Side-chain swaps in a minibinder against a Myxococcota DUF1232 protein

The starting design is an 81-residue helical minibinder that rests its third and fourth helices, and the loop between them, against a DUF1232 domain-containing protein from Myxococcota. All structures and binding effects here are computed, and would need confirming at the bench.

Target sequence: MPFEPPSYVASLRACVDGYDGAHREAVLRAPDVFAFFARLFEDPELPTSARPMVSAVLAYFVVPNDVLSEEDLGPFGLLDDLYVAAHVYQLLRRELPGGVLETAWQKRGRAPAKSIRGRPSTLPGDDDDLDEVMALVRSESRAAVGKQGRAALKLAGIA

Starting binder: LRQYQKYATPEIRREARRRFRRLRRRLGDDDEEDVEEMEDMFMGVFAMLIHYGFPEETKENASLIFVKKMIAKRRRRKARQ

Co-folded model of the target and the binder:
Amino acid sequence: MPFEPPSYVASLRACVDGYDGAHREAVLRAPDVFAFFARLFEDPELPTSARPMVSAVLAYFVVPNDVLSEEDLGPFGLLDDLYVAAHVYQLLRRELPGGVLETAWQKRGRAPAKSIRGRPSTLPGDDDDLDEVMALVRSESRAAVGKQGRAALKLAGIA
Amino acid sequence: LRQYQKYATPEIRREARRRFRRLRRRLGDDDEEDVEEMEDMFMGVFAMLIHYGFPEETKENASLIFVKKMIAKRRRRKARQ
């Protein structure tokens, strides 16, 4: 079965819509970051050696943190997901040919070929720079999670 | 996640229970505290993963991460007692 992340991306966009709390700029990018990793996972050009790390980012993202807590963190709870994603991005940027990452970023707004419910490719911010977005996400998520970031990496199986 | 539980057929519920028990064994978790609640929460997460059509590799990885988080949360709670 083809991977169908666009409907989950829509739920993430609904989740972060209107969020006005701490680290807002990074939290609002979570749907784009997830979509980017989803397109990487589907890309036949992604090296087999990188596939486990990309899969781990997707898996960590989809496990809702607030299900495990009586506290409702709301969209703030996405910051540990973003921390894991930013960490993996740095590893991928060192390891992969340049075009692979940029291709996945450009495709992040497109529906999979099988889905007719994908969003149009003309979203606001479609031309945002990948490295700038990921640097913002890294900086803000590190500030938010502090020492707990290493624990998140271990849970995801990346450390 | 409660909205996804209504999509959980008896087959999905049986599979979720099997995976949850297997993952606890794999992680060496013998602590029976809160296991019934953890299983119910896991069932909701597993139904969500099926609802969105995630591939098997992602479903298994997310399931493992979720169970690890539940075990870690329980351990932290006990360490503060």
């Amino acid at each position: 079965m083809p991977f169908e992340p666009p409907s989950y991306v829509a739920s993430l966009r609904a989740c972060v819509d209107g969020y006005d709390g701490a680290h807002r700029e990074a939290v609002l990018r979570a749907p784009d970051v997830f979509a980017f990793f989803a397109r990487l996972f589907e890309d036949p050009e992604l090296p087999t050696s990188a596939r486990p790390m990309v899969s781990a980012v997707l898996a960590y993202f989809v496990v809702p943190n607030d299900v495990l807590s009586e506290e409702d963190l709301g969209p703030f709870g996405l910051l540990d997901d973003l921390y894991v994603a930013a960490h993996v991005y740095q590893l991928l940027r060192r390891e992969l040919p340049g075009g692979v990452l940029e291709t996945a970023w450009q495709k992040r707004g497109r529906a999979p070929a099988k889905s007719i419910r994908g969003r149009p490719s003309t979203l606001p911010g479609d031309d945002d720079d990948l490295d700038e977005v990921m640097a913002l996400v890294r900086s803000e998520s590190r500030a938010a999670v502090g020492k707990q970031g290493r624990a998140a990496l271990k849970l995801a199986g990346i450390a | 996640l409660r909205q996804y539980q209504k999509y959980a057929t008896p087959e999905i519920r049986r599979e979720a229970r099997r995976r949850f028990r297997r993952l606890r064994r794999r992680l060496g978790d013998d602590d029976e505290e809160d296991v019934e609640e953890m299983e119910d929460m896991f069932m909701g997460v597993f139904a969500m993963l099926i609802h969105y059509g995630f591939p098997e590799e992602t479903k298994e990885n997310a399931s493992l991460i979720f169970v690890k988080k539940m075990i870690a949360k329980r351990r932290r709670r006990k360490a503060r007692q």

The binder's fourth helix runs along the target helix bearing Ser55, Ala59 and Tyr60, then reaches target Leu68 and Leu155. Its third helix meets target Val62, Pro64 and Val67, along with Ser7 and Tyr8. Each variant is compared with the template, meaning the best design so far.

With Leu1→Trp, at the binder's N-terminus, predicted affinity comes out even with the template. Leucine lies against Pro64 and Val67 in a target loop, whereas tryptophan keeps only Val67. The larger ring brings no benefit, so leucine stays.

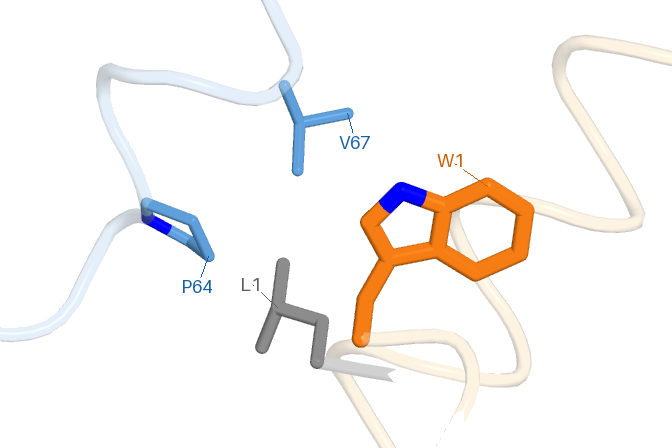
Binder Leu1→Trp, with the old side chain in gray, the new one in orange, and target Pro64 and Val67 in blue. Only one of the repeated predictions is pictured each time, with dashes for its possible hydrogen bonds; the description keeps to bonds found in a majority of the models.

For Tyr52→Met, in the third helix, the computed call is unfavorable. Tyrosine rests against target Ser7 and Tyr8, while methionine only grazes target Glu4, Ser7 and Ser11. A flexible chain probably covers this patch less well than a flat ring.

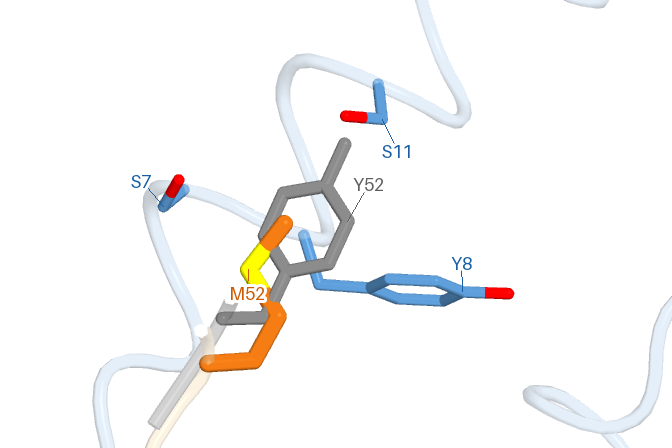
Binder Tyr52→Met beside target Ser7, Tyr8 and Ser11.

The binder with Leu1→Phe is expected to bind about as avidly as the template. Phenylalanine touches target Pro64 and Val67 just as leucine does, suggesting that this end of the chain has little preference among large hydrophobic residues.

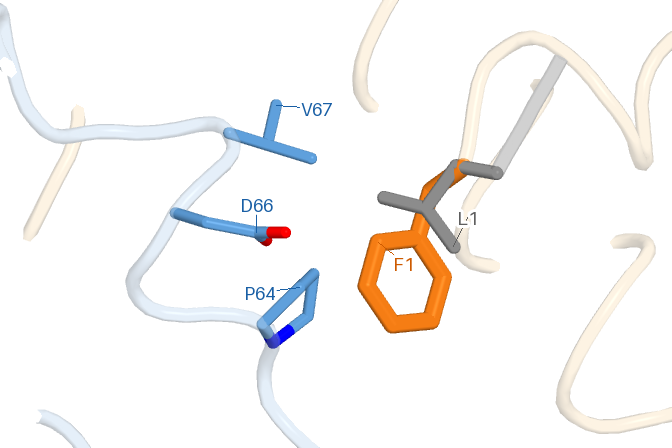
Binder Leu1→Phe with target Pro64, Asp66 and Val67.

The modelled affinity of the Tyr52→Phe variant is level with the template's. The ring still meets target Ser7 and Tyr8 and adds Ser11, so the hydroxyl looks dispensable. With no gain, the template keeps tyrosine.

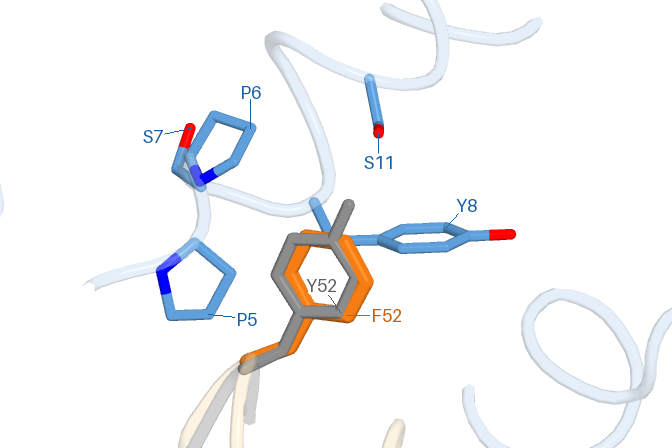
Binder Tyr52→Phe near target Pro5, Pro6, Ser7, Tyr8 and Ser11.

Glu57→Pro, early in the fourth helix, gets a strongly unfavorable prediction. Glutamate lies against target Phe41 and Ser55, but the proline variant cannot be placed reliably on the target. Proline restricts the backbone and lacks an amide hydrogen, so it may distort this stretch of the binder.

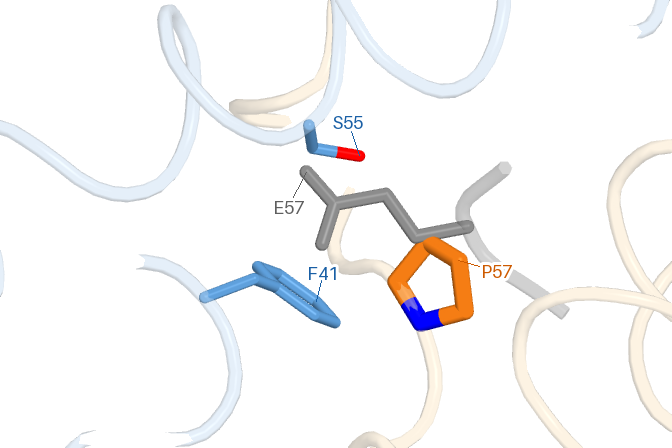
Binder Glu57→Pro with target Phe41 and Ser55.

With Ile65→Thr, further along that helix, the binder is predicted to hold on less tightly than the template. Isoleucine nestles among target Ala59, Tyr60, Val63 and Ala156, and threonine retains only Tyr60 and Val63. Being smaller and more polar, it likely underfills this hydrophobic hollow.

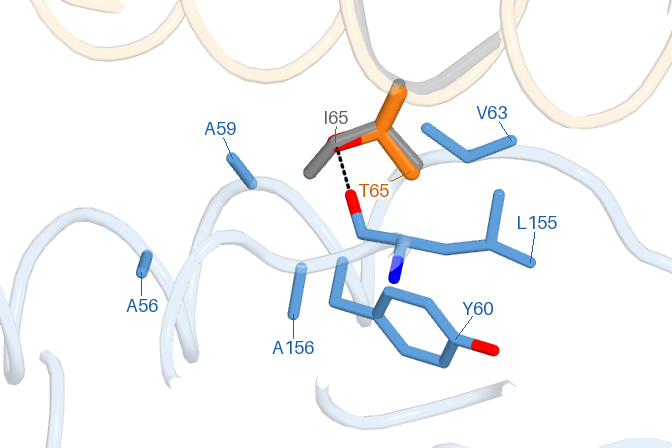
Binder Ile65→Thr among target Ala59, Tyr60, Val63 and Ala156.

The Ala62→Leu variant falls far behind the template in computed affinity. This fourth-helix alanine directly faces target Ala59, and with leucine no trustworthy binding arrangement emerges. The helices may approach too closely for anything much larger than a methyl group.

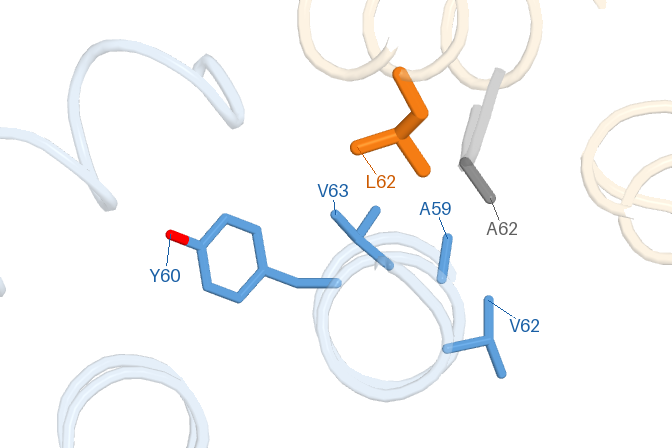
Binder Ala62→Leu opposite target Ala59, Tyr60, Val62 and Val63.

For Glu57→Asn, the predicted effect on binding is neutral. Asparagine gives up target Phe41 and only brushes Ser55. Glutamate stays, but its contacts seem to count for little in this template, so their loss alone is unlikely to explain the proline result.

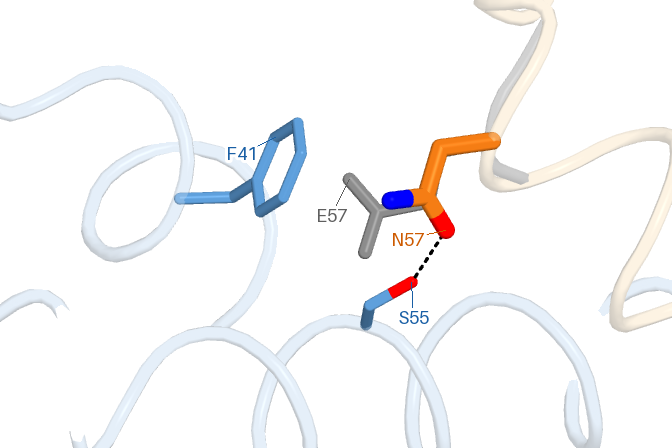
Binder Glu57→Asn with target Phe41 and Ser55.

The binder with Ile65→Trp is expected to bind far less avidly than the template. Tryptophan trades target Val63 for Ala56 and Leu155, and even hydrogen-bonds to the Leu155 backbone. Elsewhere, though, binder Glu57 leaves target Phe41 and Ser55, and binder Asn61 loses its hydrogen bond to Ser55. The bulky ring appears to lever the start of the helix off the target.

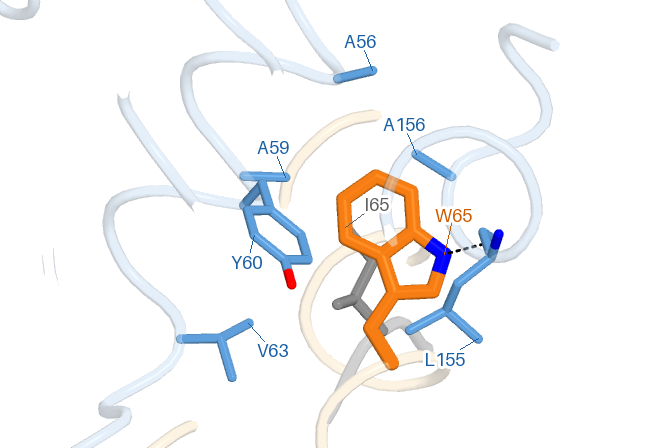
Binder Ile65→Trp among target Ala56, Ala59, Tyr60, Val63, Leu155 and Ala156.

Ala72→Leu, later in the fourth helix, comes out ahead in predicted affinity. Alanine makes no lasting contact, whereas leucine reaches target Leu68. Binder Lys69 also picks up target Val63 and Val67, and binder Lys73 hydrogen-bonds to the Val67 backbone. In exchange, binder Leu1 and Met41 let go of target Val67, and binder Phe66 of target Leu68. Covering the hydrophobic loop from this side plausibly outweighs those losses, and Leu72 joins the template.

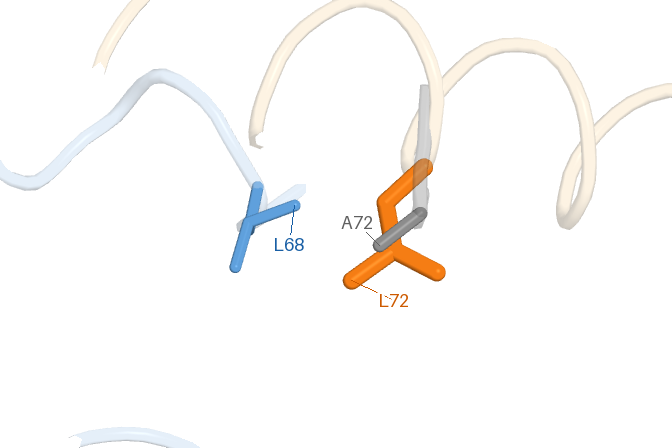
Binder Ala72→Leu beside target Leu68.

The computed verdict on Val45→Tyr, in the third helix, is unfavorable. Valine touches only target Pro64, while tyrosine adds Val62 and Val63 and hydrogen-bonds to the Val62 backbone. Binder Phe66 gains target Pro64, but binder Leu49 loses target Val62 and binder Lys73 loses its bond to target Val67. The contacts alone do not explain the drop.

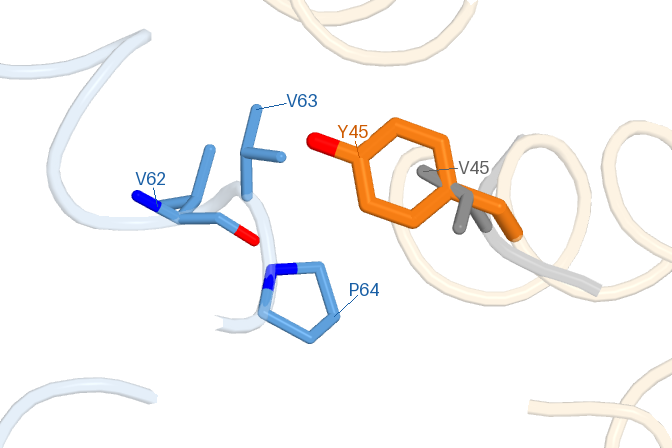
Binder Val45→Tyr with target Val62, Val63 and Pro64.

With Val45→Phe, the binder is predicted to bind more avidly than the template. Phenylalanine covers target Val62, Val63 and Pro64 as tyrosine does, with the same gains and losses elsewhere. That points to the hydroxyl as tyrosine's problem: taking it out of water may cost more than its hydrogen bond returns. Phe45 is carried forward alongside Leu72.

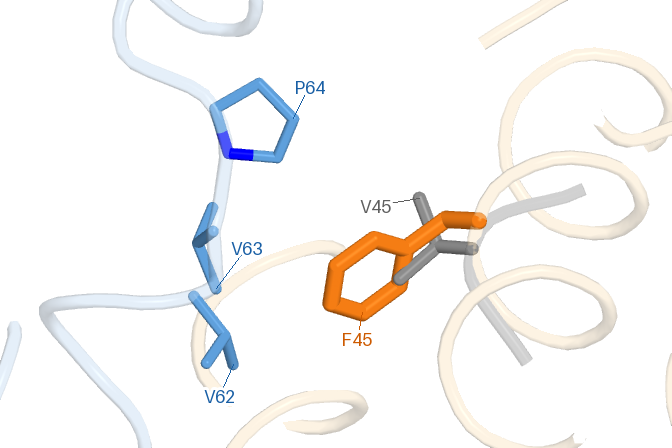
Binder Val45→Phe with target Val62, Val63 and Pro64.

Set against this template, Ala62→Val comes out far behind in modelled affinity. As with leucine, replacing the alanine opposite target Ala59 leaves no dependable model of the complex. Even valine seems too big for the gap.

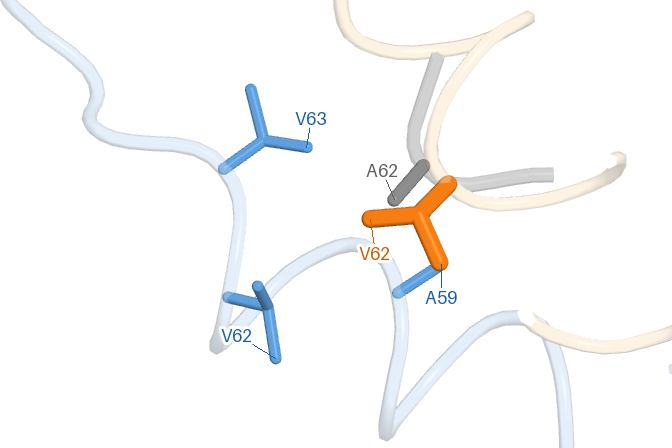
Binder Ala62→Val opposite target Ala59, Val62 and Val63.

For Thr58→Ile, near the start of the fourth helix, the prediction is favorable. In the template, threonine contacts only target Leu58, and isoleucine extends that to Phe41 and Ser55. It keeps the branched shape but offers an ethyl group in place of the hydroxyl, which probably suits these largely nonpolar neighbors. Ile58 joins Phe45 and Leu72 in the template.

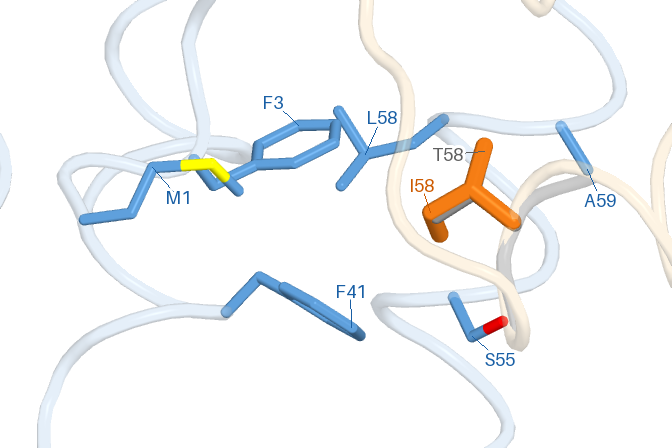
Binder Thr58→Ile among target Phe3, Phe41, Ser55, Leu58 and Ala59.

The Tyr52→Trp variant is expected to bind about as tightly as the template. Tryptophan keeps target Ser7 and Tyr8 and adds Pro6 and Ser11 without benefit, so tyrosine remains. Having an aromatic ring here seems to matter more than which one it is.

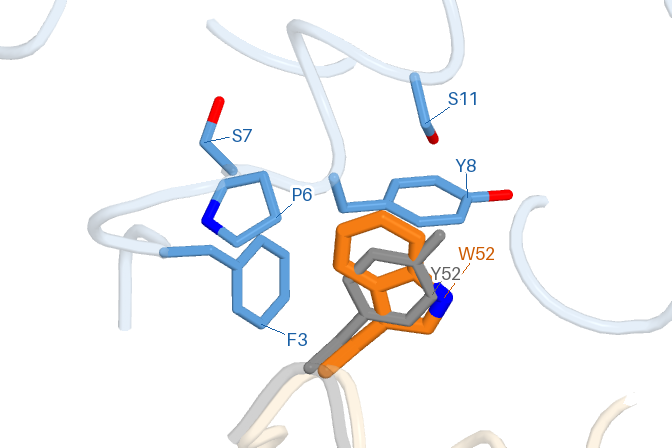
Binder Tyr52→Trp near target Phe3, Pro6, Ser7, Tyr8 and Ser11.

Computed affinity for His51→Tyr, in the third helix, comes out even. Neither side chain has a steady hold on the target. Binder Tyr52 gains target Ser11, while binder Phe54 and Pro55 lose target Phe3 and binder Arg76 loses target Leu68. These shifts apparently amount to little, and histidine stays.

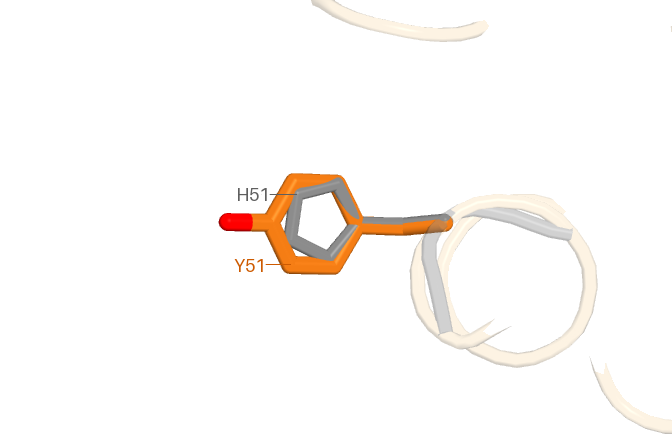
Binder His51→Tyr, with no target residue near enough to draw.

Lys68→Leu, in the binder's fourth helix, draws a strongly unfavorable prediction. In the template, lysine lies along target Leu155 and hydrogen-bonds to its backbone, while leucine hardly reaches it. Binder Ile65, Lys69 and Leu72 also lose target Ala156, Leu155 and Leu68, respectively. Lysine's length and amino group likely tether the target's C-terminal end in a way leucine cannot.

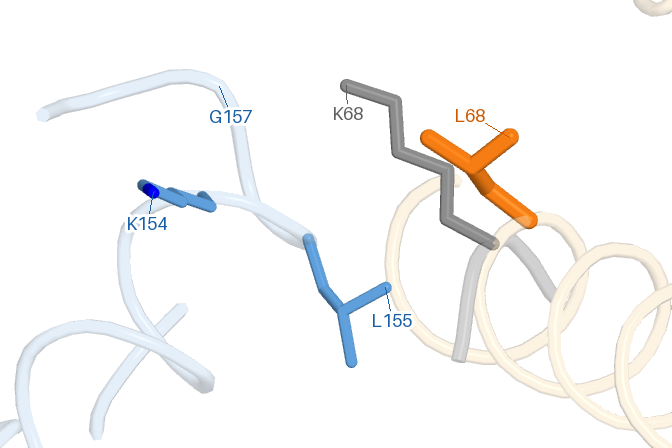
Binder Lys68→Leu beside target Lys154, Leu155 and Gly157.

The binder with Glu57→Val is predicted to bind much less avidly than the template. Here glutamate forms a salt bridge with target Arg51 besides touching Phe41 and Ser55, whereas valine meets only Ser55 and Ala59. The binder shifts, parting its Ile58 from target Phe41 and its Lys69 from target Leu68, and breaking its Lys68 hydrogen bond. Since uncharged asparagine is tolerated, albeit in an earlier template, the trouble may be valine's nonpolar, branched shape as much as the missing charge.

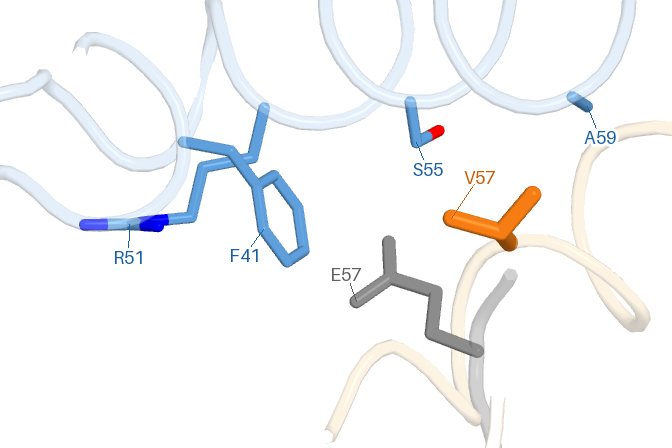
Binder Glu57→Val with target Phe41, Arg51, Ser55 and Ala59.

Lys73→Arg, late in the fourth helix, matches the template in predicted affinity. Lysine leans on target Leu68, while arginine turns to form a salt bridge with target Glu70, as does binder Arg77. Such ion pairs compete with water, which may be why they add nothing here. Lysine stays.

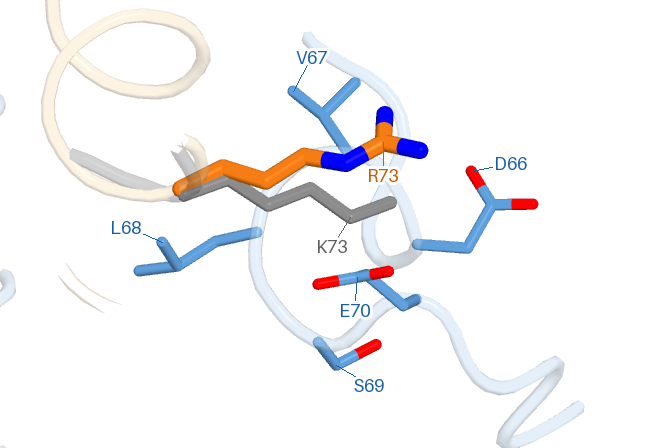
Binder Lys73→Arg along target Asp66, Val67, Leu68, Ser69 and Glu70.

The best design overall combines Val45→Phe, Thr58→Ile and Ala72→Leu. It is predicted to bind far better than the starting design, and its interface is modelled with confidence.

Final binder: LRQYQKYATPEIRREARRRFRRLRRRLGDDDEEDVEEMEDMFMGFFAMLIHYGFPEEIKENASLIFVKKMILKRRRRKARQ

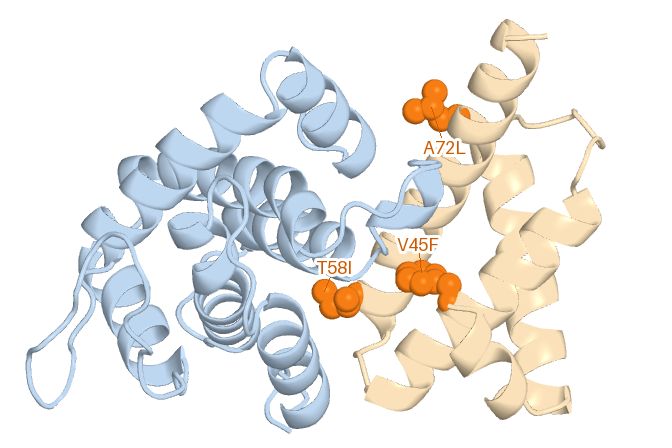
The final complex, with the target in pale blue, the binder in pale orange, and side chains that differ from the start as orange spheres.

For this target, the predictions favor a closely seated fourth helix with hydrophobic side chains sized to each site. That means binder Ile58 against target Phe41 and Leu58, a small Ala62 opposite target Ala59, Ile65 in the hollow by target Tyr60 and Val63, and Leu72 on target Leu68. On the third helix, they favor Phe45 over target Val63 and Pro64, and an aromatic residue at position 52 against target Ser7 and Tyr8.

They also favor keeping binder Lys68 for its hydrogen bond to the target Leu155 backbone, and a polar residue at binder position 57, where glutamate can pair with target Arg51. Binder Phe54, Asn61, Phe66 and Lys69 sit in the interface too, though no swap tests them directly, while the swaps tried at positions 1, 51 and 73 make little difference. The choices predicted to weaken binding are tyrosine at 45, methionine at 52, proline or valine at 57, valine or leucine at 62, threonine or tryptophan at 65, and leucine at 68.